# Designing an antibody Fv against a DUF7079 protein

The binder covered a surface of helices and loops on a DUF7079 domain-containing protein from a plant metagenome. Exposed hydrophobic side chains shared this surface with an acidic loop and an arginine.

Target: MTPGRLKLWQALSTLFLDTEVGDDDFAYIARVIQETGYSVTDAQSILWGEVYPALVPNLLCVAGEWAGWSDEWLLAHLRVRGRKARRPWGFLAREMEKQWREVLGRLPPGYT

Starting design: VH: EVQLVESGGGLVQPGGSLRLSCAASEFPISRYRMSWVRQAPGKGLEWVSVIDYGGDTKYADSVKGRFTISRDNSKNTLYLQMNSLRAEDTGVYYCARGYYGLFLYWGQGTLVTVSS VL: DIQMTQSPSSLSASVGDRVTITCQASQDIEDALNWYQQKPGKAPKLLIFDVDIQLTGVPSRFSASGSGTDFTFTISSLQPEDIATYYCHQGKNDIQTFGQGTRLEIK

Predicted starting complex, target first:
Amino acid sequence: MTPGRLKLWQALSTLFLDTEVGDDDFAYIARVIQETGYSVTDAQSILWGEVYPALVPNLLCVAGEWAGWSDEWLLAHLRVRGRKARRPWGFLAREMEKQWREVLGRLPPGYT
Amino acid sequence: EVQLVESGGGLVQPGGSLRLSCAASEFPISRYRMSWVRQAPGKGLEWVSVIDYGGDTKYADSVKGRFTISRDNSKNTLYLQMNSLRAEDTGVYYCARGYYGLFLYWGQGTLVTVSS
Amino acid sequence: DIQMTQSPSSLSASVGDRVTITCQASQDIEDALNWYQQKPGKAPKLLIFDVDIQLTGVPSRFSASGSGTDFTFTISSLQPEDIATYYCHQGKNDIQTFGQGTRLEIK
């Protein structure tokens, strides 16, 4: 577990708030990816393999979903995974992938 | 804790009008998809209308042109204006907070009775 | 609009029984299928979404499966507190629909 991974978990978790998410939010997430040094492939694997499986069953367990998740909550519920993960099967994952594509569009050209 | 409280239900004659309110607490209503879902006595659930983050609205065919969903962000309140009411509009009306087509939070409901 | 047809419309079973409810969509909704529980006099409550994702806190005796147009909800060992009406629901588009409901009672 590294401080960079927790920072990325926090940034990716904002996709799960189901609030109006705009250009500033997508740009923020893209900035965190760059600052932490994760590749697109790794950040995507963390989204689908670590963040999604922990947050989705717990949508009712976080008070004030518009306020986000604490570092302590993320550390308690997310698990680091050592292998690549793909988008899960499911309607919700397909809808969230649209937002993920917006984040990718805010990365510099050629960022891998 | 997230709460949704409906009000404004009552007895109304066919052809009449009624405005329902849904007061929200612990979250800003402007940042969520908000829906009305109704249930006729002894019957199942029927989705009625939604308003999204940007104010776009959709309606079930059974209420199009008669019902209008709206919200007042300064009062954190969702509304349903119901015009040209019919007997088949009778039921309990719930407001619900949406999440990608899911209804995670519901109010207690308010009863609308359309009867001569 | 997408029509959702549940079967059966009502069901009576004993504590400990396995209970199965089916739901059929009039067109392919992929995996945008959700299950709600409504106890008498209460608002509905989401139990399972995207076919088989169970919310934390929902008892493990509840499960569901299916895809496309055909879906199944199961209670593996019926408990007295499971008395309710159960609804399937499609959330694929902005115009959403529920099944007509299955009223579950204890013998």

All structures and binding effects were computed, not measured. Binder residues carry the prefix H: (heavy chain) or L: (light chain), and unprefixed residues are the target's. Numbering is sequential along each chain.

## Candidate 1

The starting design received H:tyrosine 32 to phenylalanine, H:leucine 104 to isoleucine, L:phenylalanine 49 to glutamate and L:threonine 56 to glycine. H:Tyr32 had touched Thr19 and Trp66, H:Leu104 Leu59 and Leu60, and L:Phe49 Val56, while L:Thr56 hydrogen-bonded to Pro57 and Asn58.

The set was predicted to be highly damaging, and no reliable pose emerged. Placing a charge against Val56 may have contributed.

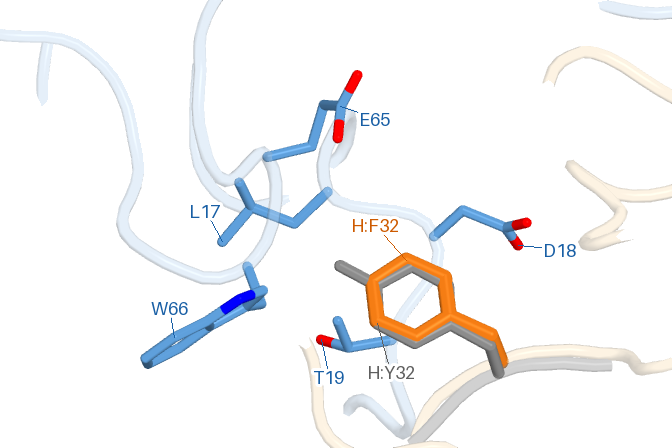
H:tyrosine 32 (gray) to phenylalanine (orange), overlaid on the earlier pose, with target residues including Thr19 and Trp66 in blue. Each close-up shows one of several predicted models, with close polar atoms joined by dashes; a bond that most other predictions lack is treated as absent in the text.

## Candidate 2

This candidate combined H:phenylalanine 27 to leucine, H:tyrosine 99 to aspartate and H:tyrosine 105 to leucine. H:Phe27 had grazed Trp66 and H:Tyr105 rested on Leu60. H:Tyr99 lay against Phe16, Asp18, Leu59 and Leu92, hydrogen-bonding to the first two.

The mutations were expected to hurt. Placement was uncertain, but aspartate plausibly suited neither the hydrophobic neighbors nor Asp18.

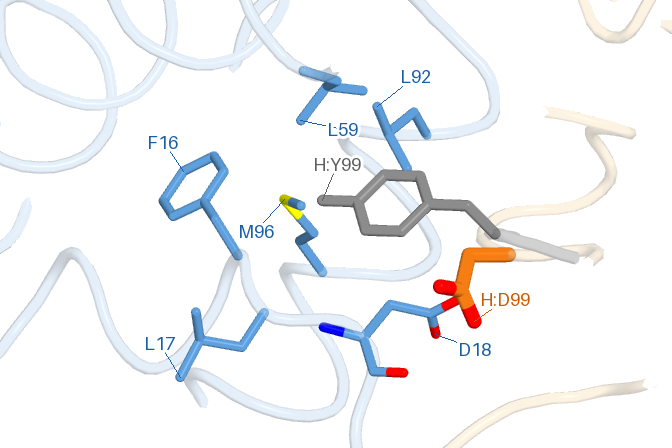
H:tyrosine 99 to aspartate, overlaid on the earlier pose near Phe16, Asp18 and Leu59.

## Candidate 3

The mutations were H:tyrosine 53 to phenylalanine (on Asp18, Thr19 and Glu20), H:leucine 104 to arginine (on Leu59 and Leu60) and L:aspartate 31 to glutamate. L:Asp31 had bonded to the Gly90 and Phe91 backbone and paired with Arg94.

A predicted loss followed. H:Arg104 bonded to the Leu60 backbone, but H:Phe53 lacked the tyrosine's hydrogen bond to Asp18. L:Glu31 kept the salt bridge and lost the backbone bonds, perhaps because it was too long.

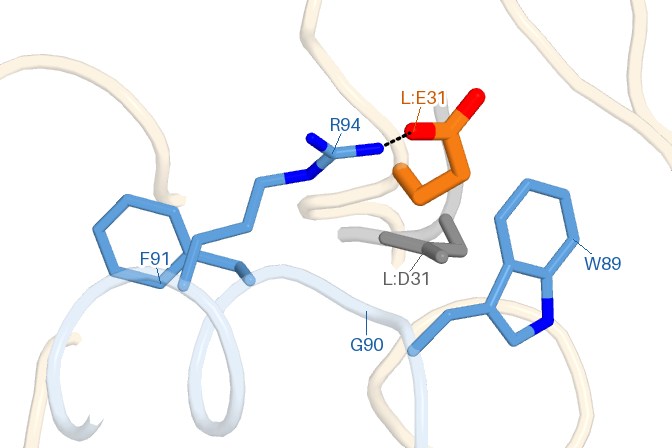
L:aspartate 31 to glutamate beside Trp89, Phe91 and Arg94.

## Candidate 4

H:tyrosine 100 to histidine accompanied H:leucine 104 to phenylalanine and L:alanine 32 to aspartate. H:Tyr100 had touched Asp18, Leu92 and Glu95 and bonded to Gln99. H:Leu104 covered Leu59 and Leu60, and L:Ala32 met Phe91.

These were predicted to be strongly deleterious. The complex could not be modelled reliably, possibly because aspartate faced the nonpolar Phe91 ring.

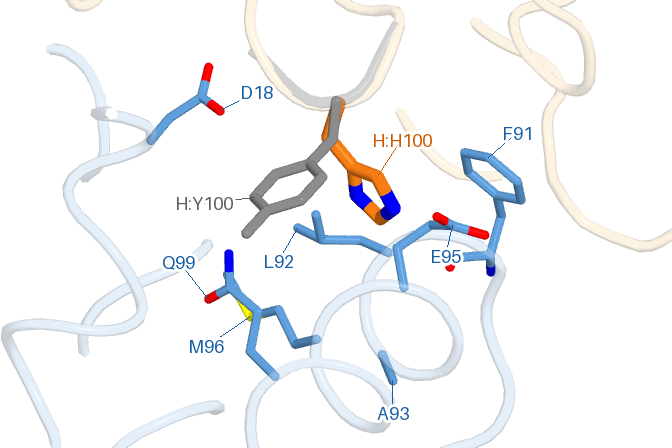
H:tyrosine 100 to histidine, overlaid on the earlier pose near Leu92, Glu95 and Gln99.

## Candidate 5

Here the mutations were H:arginine 97 to lysine, H:tyrosine 105 to leucine, L:leucine 55 to tyrosine and L:lysine 92 to aspartate. H:Arg97 had no stable partner, and the others touched Leu60, Pro57 and, marginally, Phe91, respectively.

The predicted loss was large. No dependable pose was available to explain it, although candidate 2 had also removed the H:Tyr105 ring.

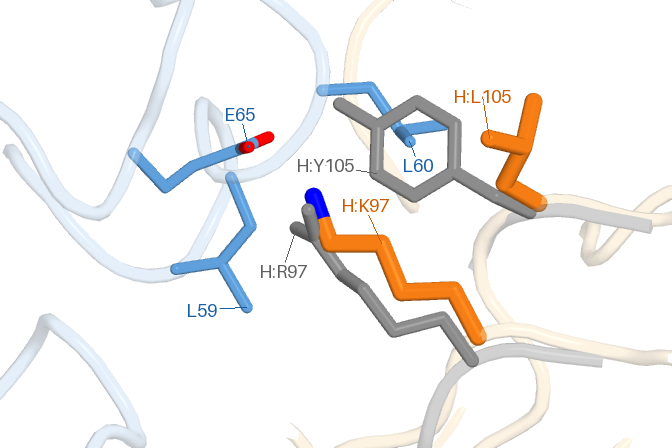
H:tyrosine 105 to leucine and H:arginine 97 to lysine, overlaid on the earlier pose near Leu60 and Glu65.

## Candidate 6

H:tyrosine 53 to threonine and H:tyrosine 105 to histidine joined L:glutamate 30 to tyrosine and L:aspartate 31 to methionine. The tyrosines had contacted the Asp18 loop and Leu60, respectively, and both acids paired with Arg94.

This was expected to hurt badly. The binder's position became uncertain, and removing both partners of Arg94 was one plausible cause.

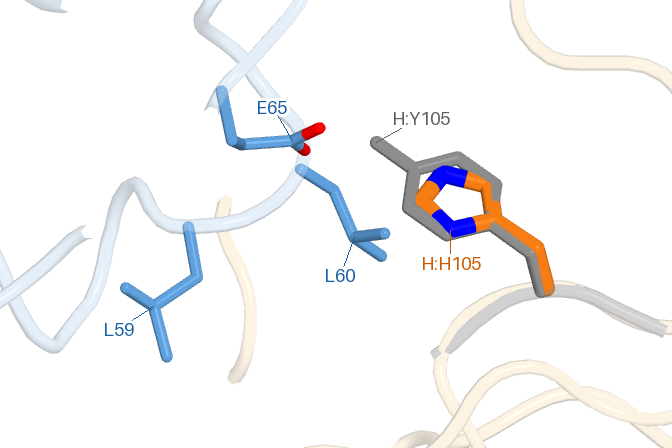
H:tyrosine 105 to histidine, overlaid on the earlier pose near Leu59 and Leu60.

## Candidate 7

L:isoleucine 53 to proline and L:leucine 55 to glycine replaced residues lying against Val56 and Pro57, respectively.

The pair was predicted to be very harmful and yielded no trustworthy pose. Proline restricts a backbone and glycine loosens it, so CDR-L2 may have lost shape as well as packing.

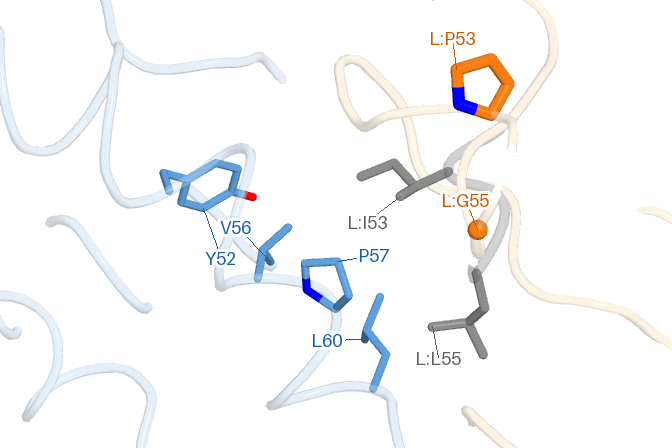
L:leucine 55 to glycine and L:isoleucine 53 to proline near Val56 and Pro57.

## Candidate 8

L:aspartate 31 to serine altered the partner of Gly90, Phe91 and Arg94, while L:aspartate 52 to asparagine changed a residue without lasting target contact.

The combination was predicted to be beneficial and became the current lead. L:Ser31 kept the Phe91 backbone bond without the salt bridge, suggesting that a small polar group sufficed. The contacts did not explain the gain itself.

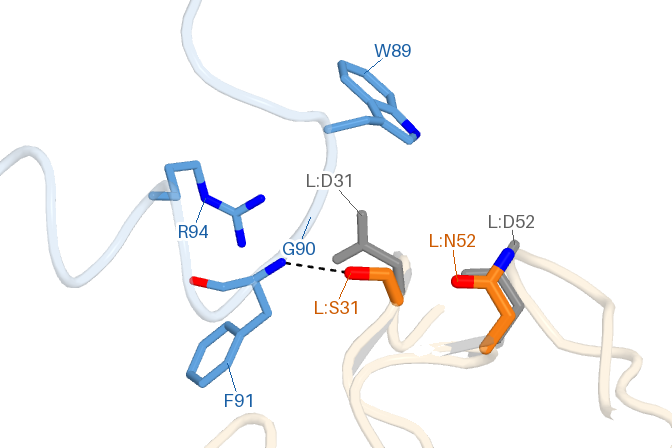
L:aspartate 31 to serine and L:aspartate 52 to asparagine near Trp89 and Phe91.

## Candidate 9

The current lead received H:tyrosine 53 to asparagine, H:tyrosine 100 to histidine and L:threonine 56 to histidine. In that lead, H:Tyr53 touched Glu20, H:Tyr100 covered Leu92, Glu95 and Met96, and L:Thr56 bonded to Pro57 and Asn58.

The set was predicted to be damaging. H:Asn53 still reached Glu20, but H:His100 retained only Leu92, and L:His56 only its backbone bond to Pro57. Either reduction could have mattered.

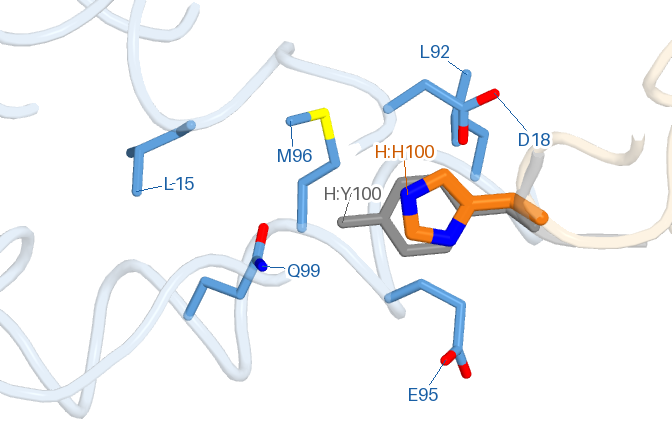
H:tyrosine 100 to histidine beside Leu92, Glu95 and Met96.

## Candidate 10

This candidate carried H:arginine 31 to aspartate, H:tyrosine 53 to phenylalanine and H:glycine 98 to glutamine. H:Arg31 had hydrogen-bonded to Thr19 and Glu20, H:Tyr53 touched Glu20, and H:Gly98 brushed Asp18.

The mutations were predicted to be neutral and were not kept. H:Asp31 lost the hydrogen bonds, while H:Phe53 added Thr19 packing, which perhaps compensated.

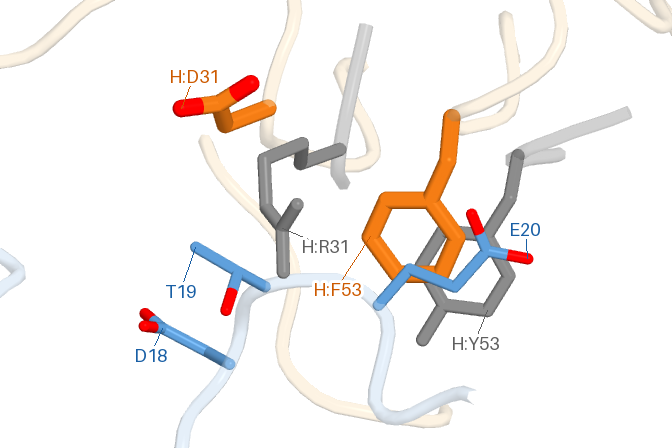
H:arginine 31 to aspartate and H:tyrosine 53 to phenylalanine beside Thr19 and Glu20.

## Candidate 11

The mutations were H:tyrosine 32 to glutamate (on Asp18 and Thr19), H:tyrosine 100 to methionine (on Leu92, Glu95 and Met96) and L:isoleucine 53 to leucine (on Val56).

Together they gave a predicted loss. H:Glu32 sat close to Asp18 and probably repelled it, H:Met100 no longer touched Glu95, and L:Leu53 scarcely reached Val56.

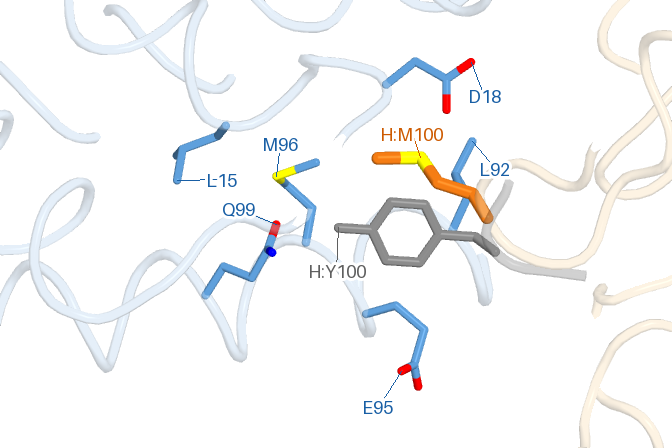
H:tyrosine 100 to methionine near Leu92 and Met96.

## Candidate 12

H:tyrosine 53 to phenylalanine and H:tyrosine 100 to threonine came with L:lysine 92 to tyrosine and L:aspartate 94 to lysine. H:Tyr53 had touched Glu20, and H:Tyr100 Leu92, Glu95 and Met96. L:Lys92 grazed Phe91, and L:Asp94 had no consistent partner.

A predicted gain made this the current lead. H:Thr100 hydrogen-bonded to Asp18, L:Tyr92 lay against Phe91, and H:Phe53 added Thr19. The new bonds and aromatic packing likely helped, though no mutation was tested alone.

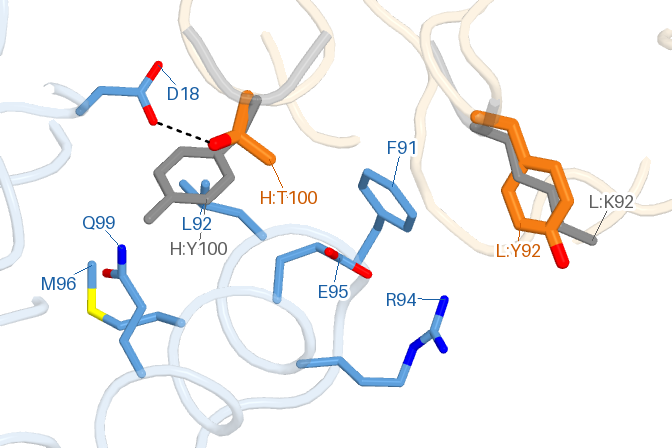
H:tyrosine 100 to threonine and L:lysine 92 to tyrosine near Asp18, Phe91 and Leu92.

## Candidate 13

Next came H:threonine 100 to arginine, H:glycine 101 to phenylalanine and L:valine 51 to alanine. Only H:Thr100 had steadily engaged the target, at Asp18, Leu92 and Glu95.

Predicted to be advantageous, this set became the current lead. H:Arg100 bonded to Gln99 and the Leu15 backbone, H:Phe101 covered Phe91 and Leu92, and H:Arg97 gained a salt bridge with Asp18. Longer polar reach and added hydrophobic burial may both have contributed.

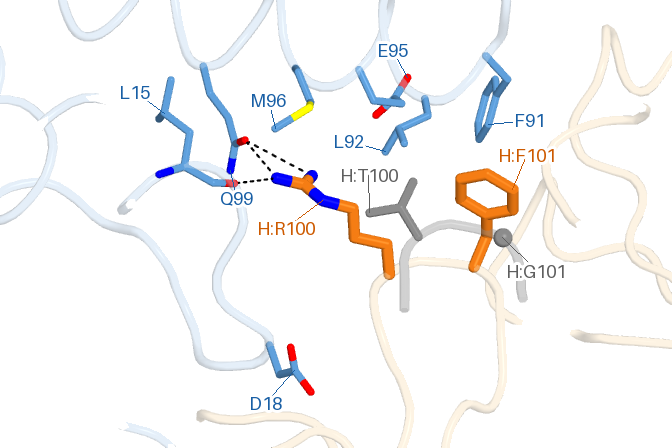
H:threonine 100 to arginine and H:glycine 101 to phenylalanine near Leu15, Phe91, Leu92 and Gln99.

## Candidate 14

H:arginine 31 to lysine changed a residue resting on Thr19 and Trp66, and H:phenylalanine 103 to leucine one without stable target contact.

The pair was predicted to be tolerated, leaving the current lead unchanged. H:Lys31 kept only Thr19 and the H:Arg97 salt bridge disappeared, possibly offset by a new H:Arg100 backbone bond to Asp18.

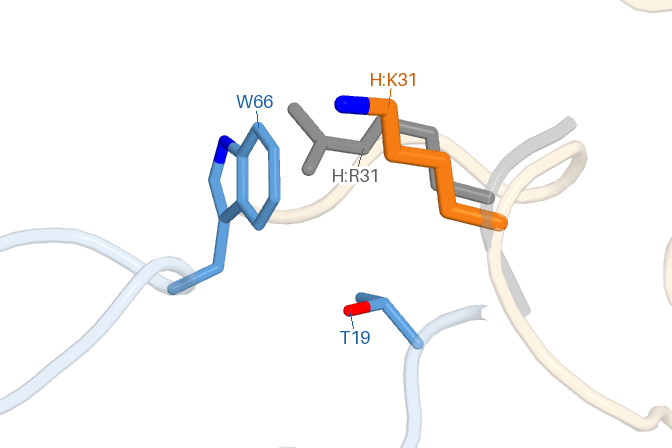
H:arginine 31 to lysine beside Thr19 and Trp66.

## Candidate 15

This candidate combined H:arginine 100 to lysine, H:phenylalanine 101 to leucine, L:serine 31 to alanine and L:alanine 51 to valine. H:Arg100 had bonded to Leu15 and Gln99, and L:Ser31 to the Phe91 backbone. H:Phe101 covered Phe91 and Leu92, while L:Ala51 had no regular partner.

The result was a large predicted loss. Those hydrogen bonds vanished and H:Leu101 made no lasting contact, which new light-chain packing around Trp89 apparently could not offset.

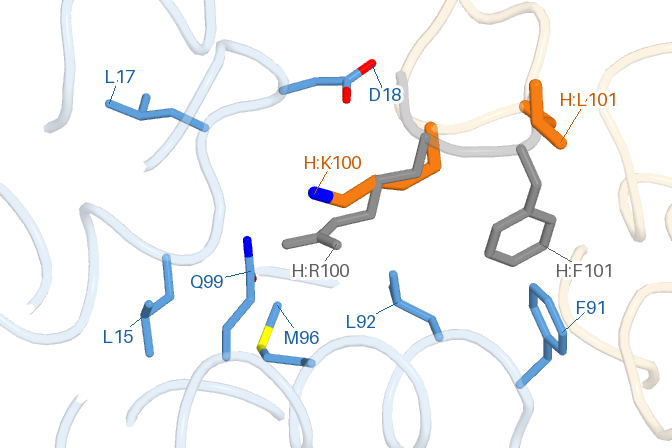
H:arginine 100 to lysine and H:phenylalanine 101 to leucine near Leu15, Phe91 and Gln99.

## Candidate 16

The mutations were H:proline 28 to arginine, H:leucine 104 to alanine, L:glutamate 30 to glycine and L:asparagine 52 to aspartate. H:Pro28 had touched Trp66, H:Leu104 Leu60, and L:Glu30 Phe91 and Arg94, while L:Asn52 brushed Trp89.

They were predicted to be severely harmful. H:Ala104 still met Leu60, but H:Arg28 and L:Gly30 disengaged, suggesting that the Trp66 packing or the Arg94 salt bridge mattered.

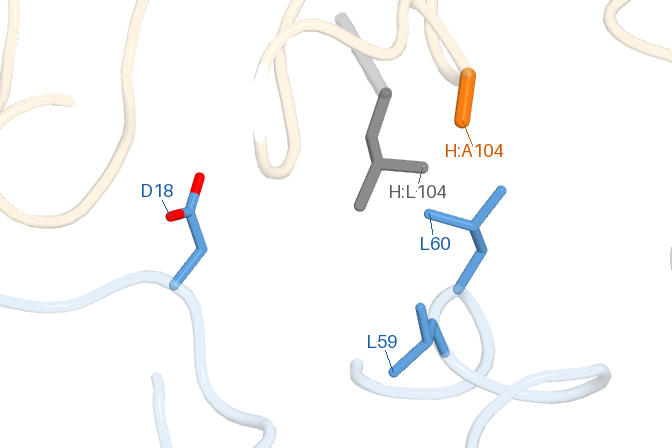
H:leucine 104 to alanine beside Leu59 and Leu60.

## The final design and what the predictions favored

Candidate 13, which retained the mutations of candidates 8 and 12 except H:Thr100, was best overall, with a large predicted gain over the start.

Final design: VH: EVQLVESGGGLVQPGGSLRLSCAASEFPISRYRMSWVRQAPGKGLEWVSVIDFGGDTKYADSVKGRFTISRDNSKNTLYLQMNSLRAEDTGVYYCARGYRFLFLYWGQGTLVTVSS VL: DIQMTQSPSSLSASVGDRVTITCQASQDIESALNWYQQKPGKAPKLLIFDANIQLTGVPSRFSASGSGTDFTFTISSLQPEDIATYYCHQGYNKIQTFGQGTRLEIK

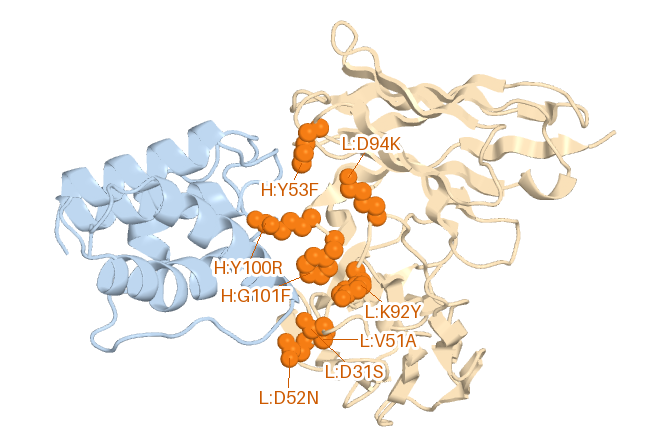
The final complex, with the target pale blue, the binder pale orange and side chains differing from the start as orange spheres.

The predictions favored hydrophobic cover for the target's exposed nonpolar residues. H:Phe101, L:Tyr92 and the small L:Ala32 surrounded Phe91. H:Leu104 and H:Tyr105 covered Leu60, L:Phe49 and L:Ile53 met Val56, and H:Pro28 and H:Tyr32 rested on Trp66.

They also favored side chains able to hydrogen-bond to the target's backbone: aromatic H:Tyr99 at Phe16, long H:Arg100 at Leu15, short L:Ser31 and L:Asp50 at Phe91, and L:Thr56 at Pro57. Complementary charges paired H:Arg97 with Asp18 and L:Glu30 with Arg94.

Disfavored candidates put acids beside Asp18, Val56 or the Phe91 ring, placed proline or glycine in CDR-L2, or removed these backbone bonds. Because mutations always came in groups, each single-position preference remained an inference.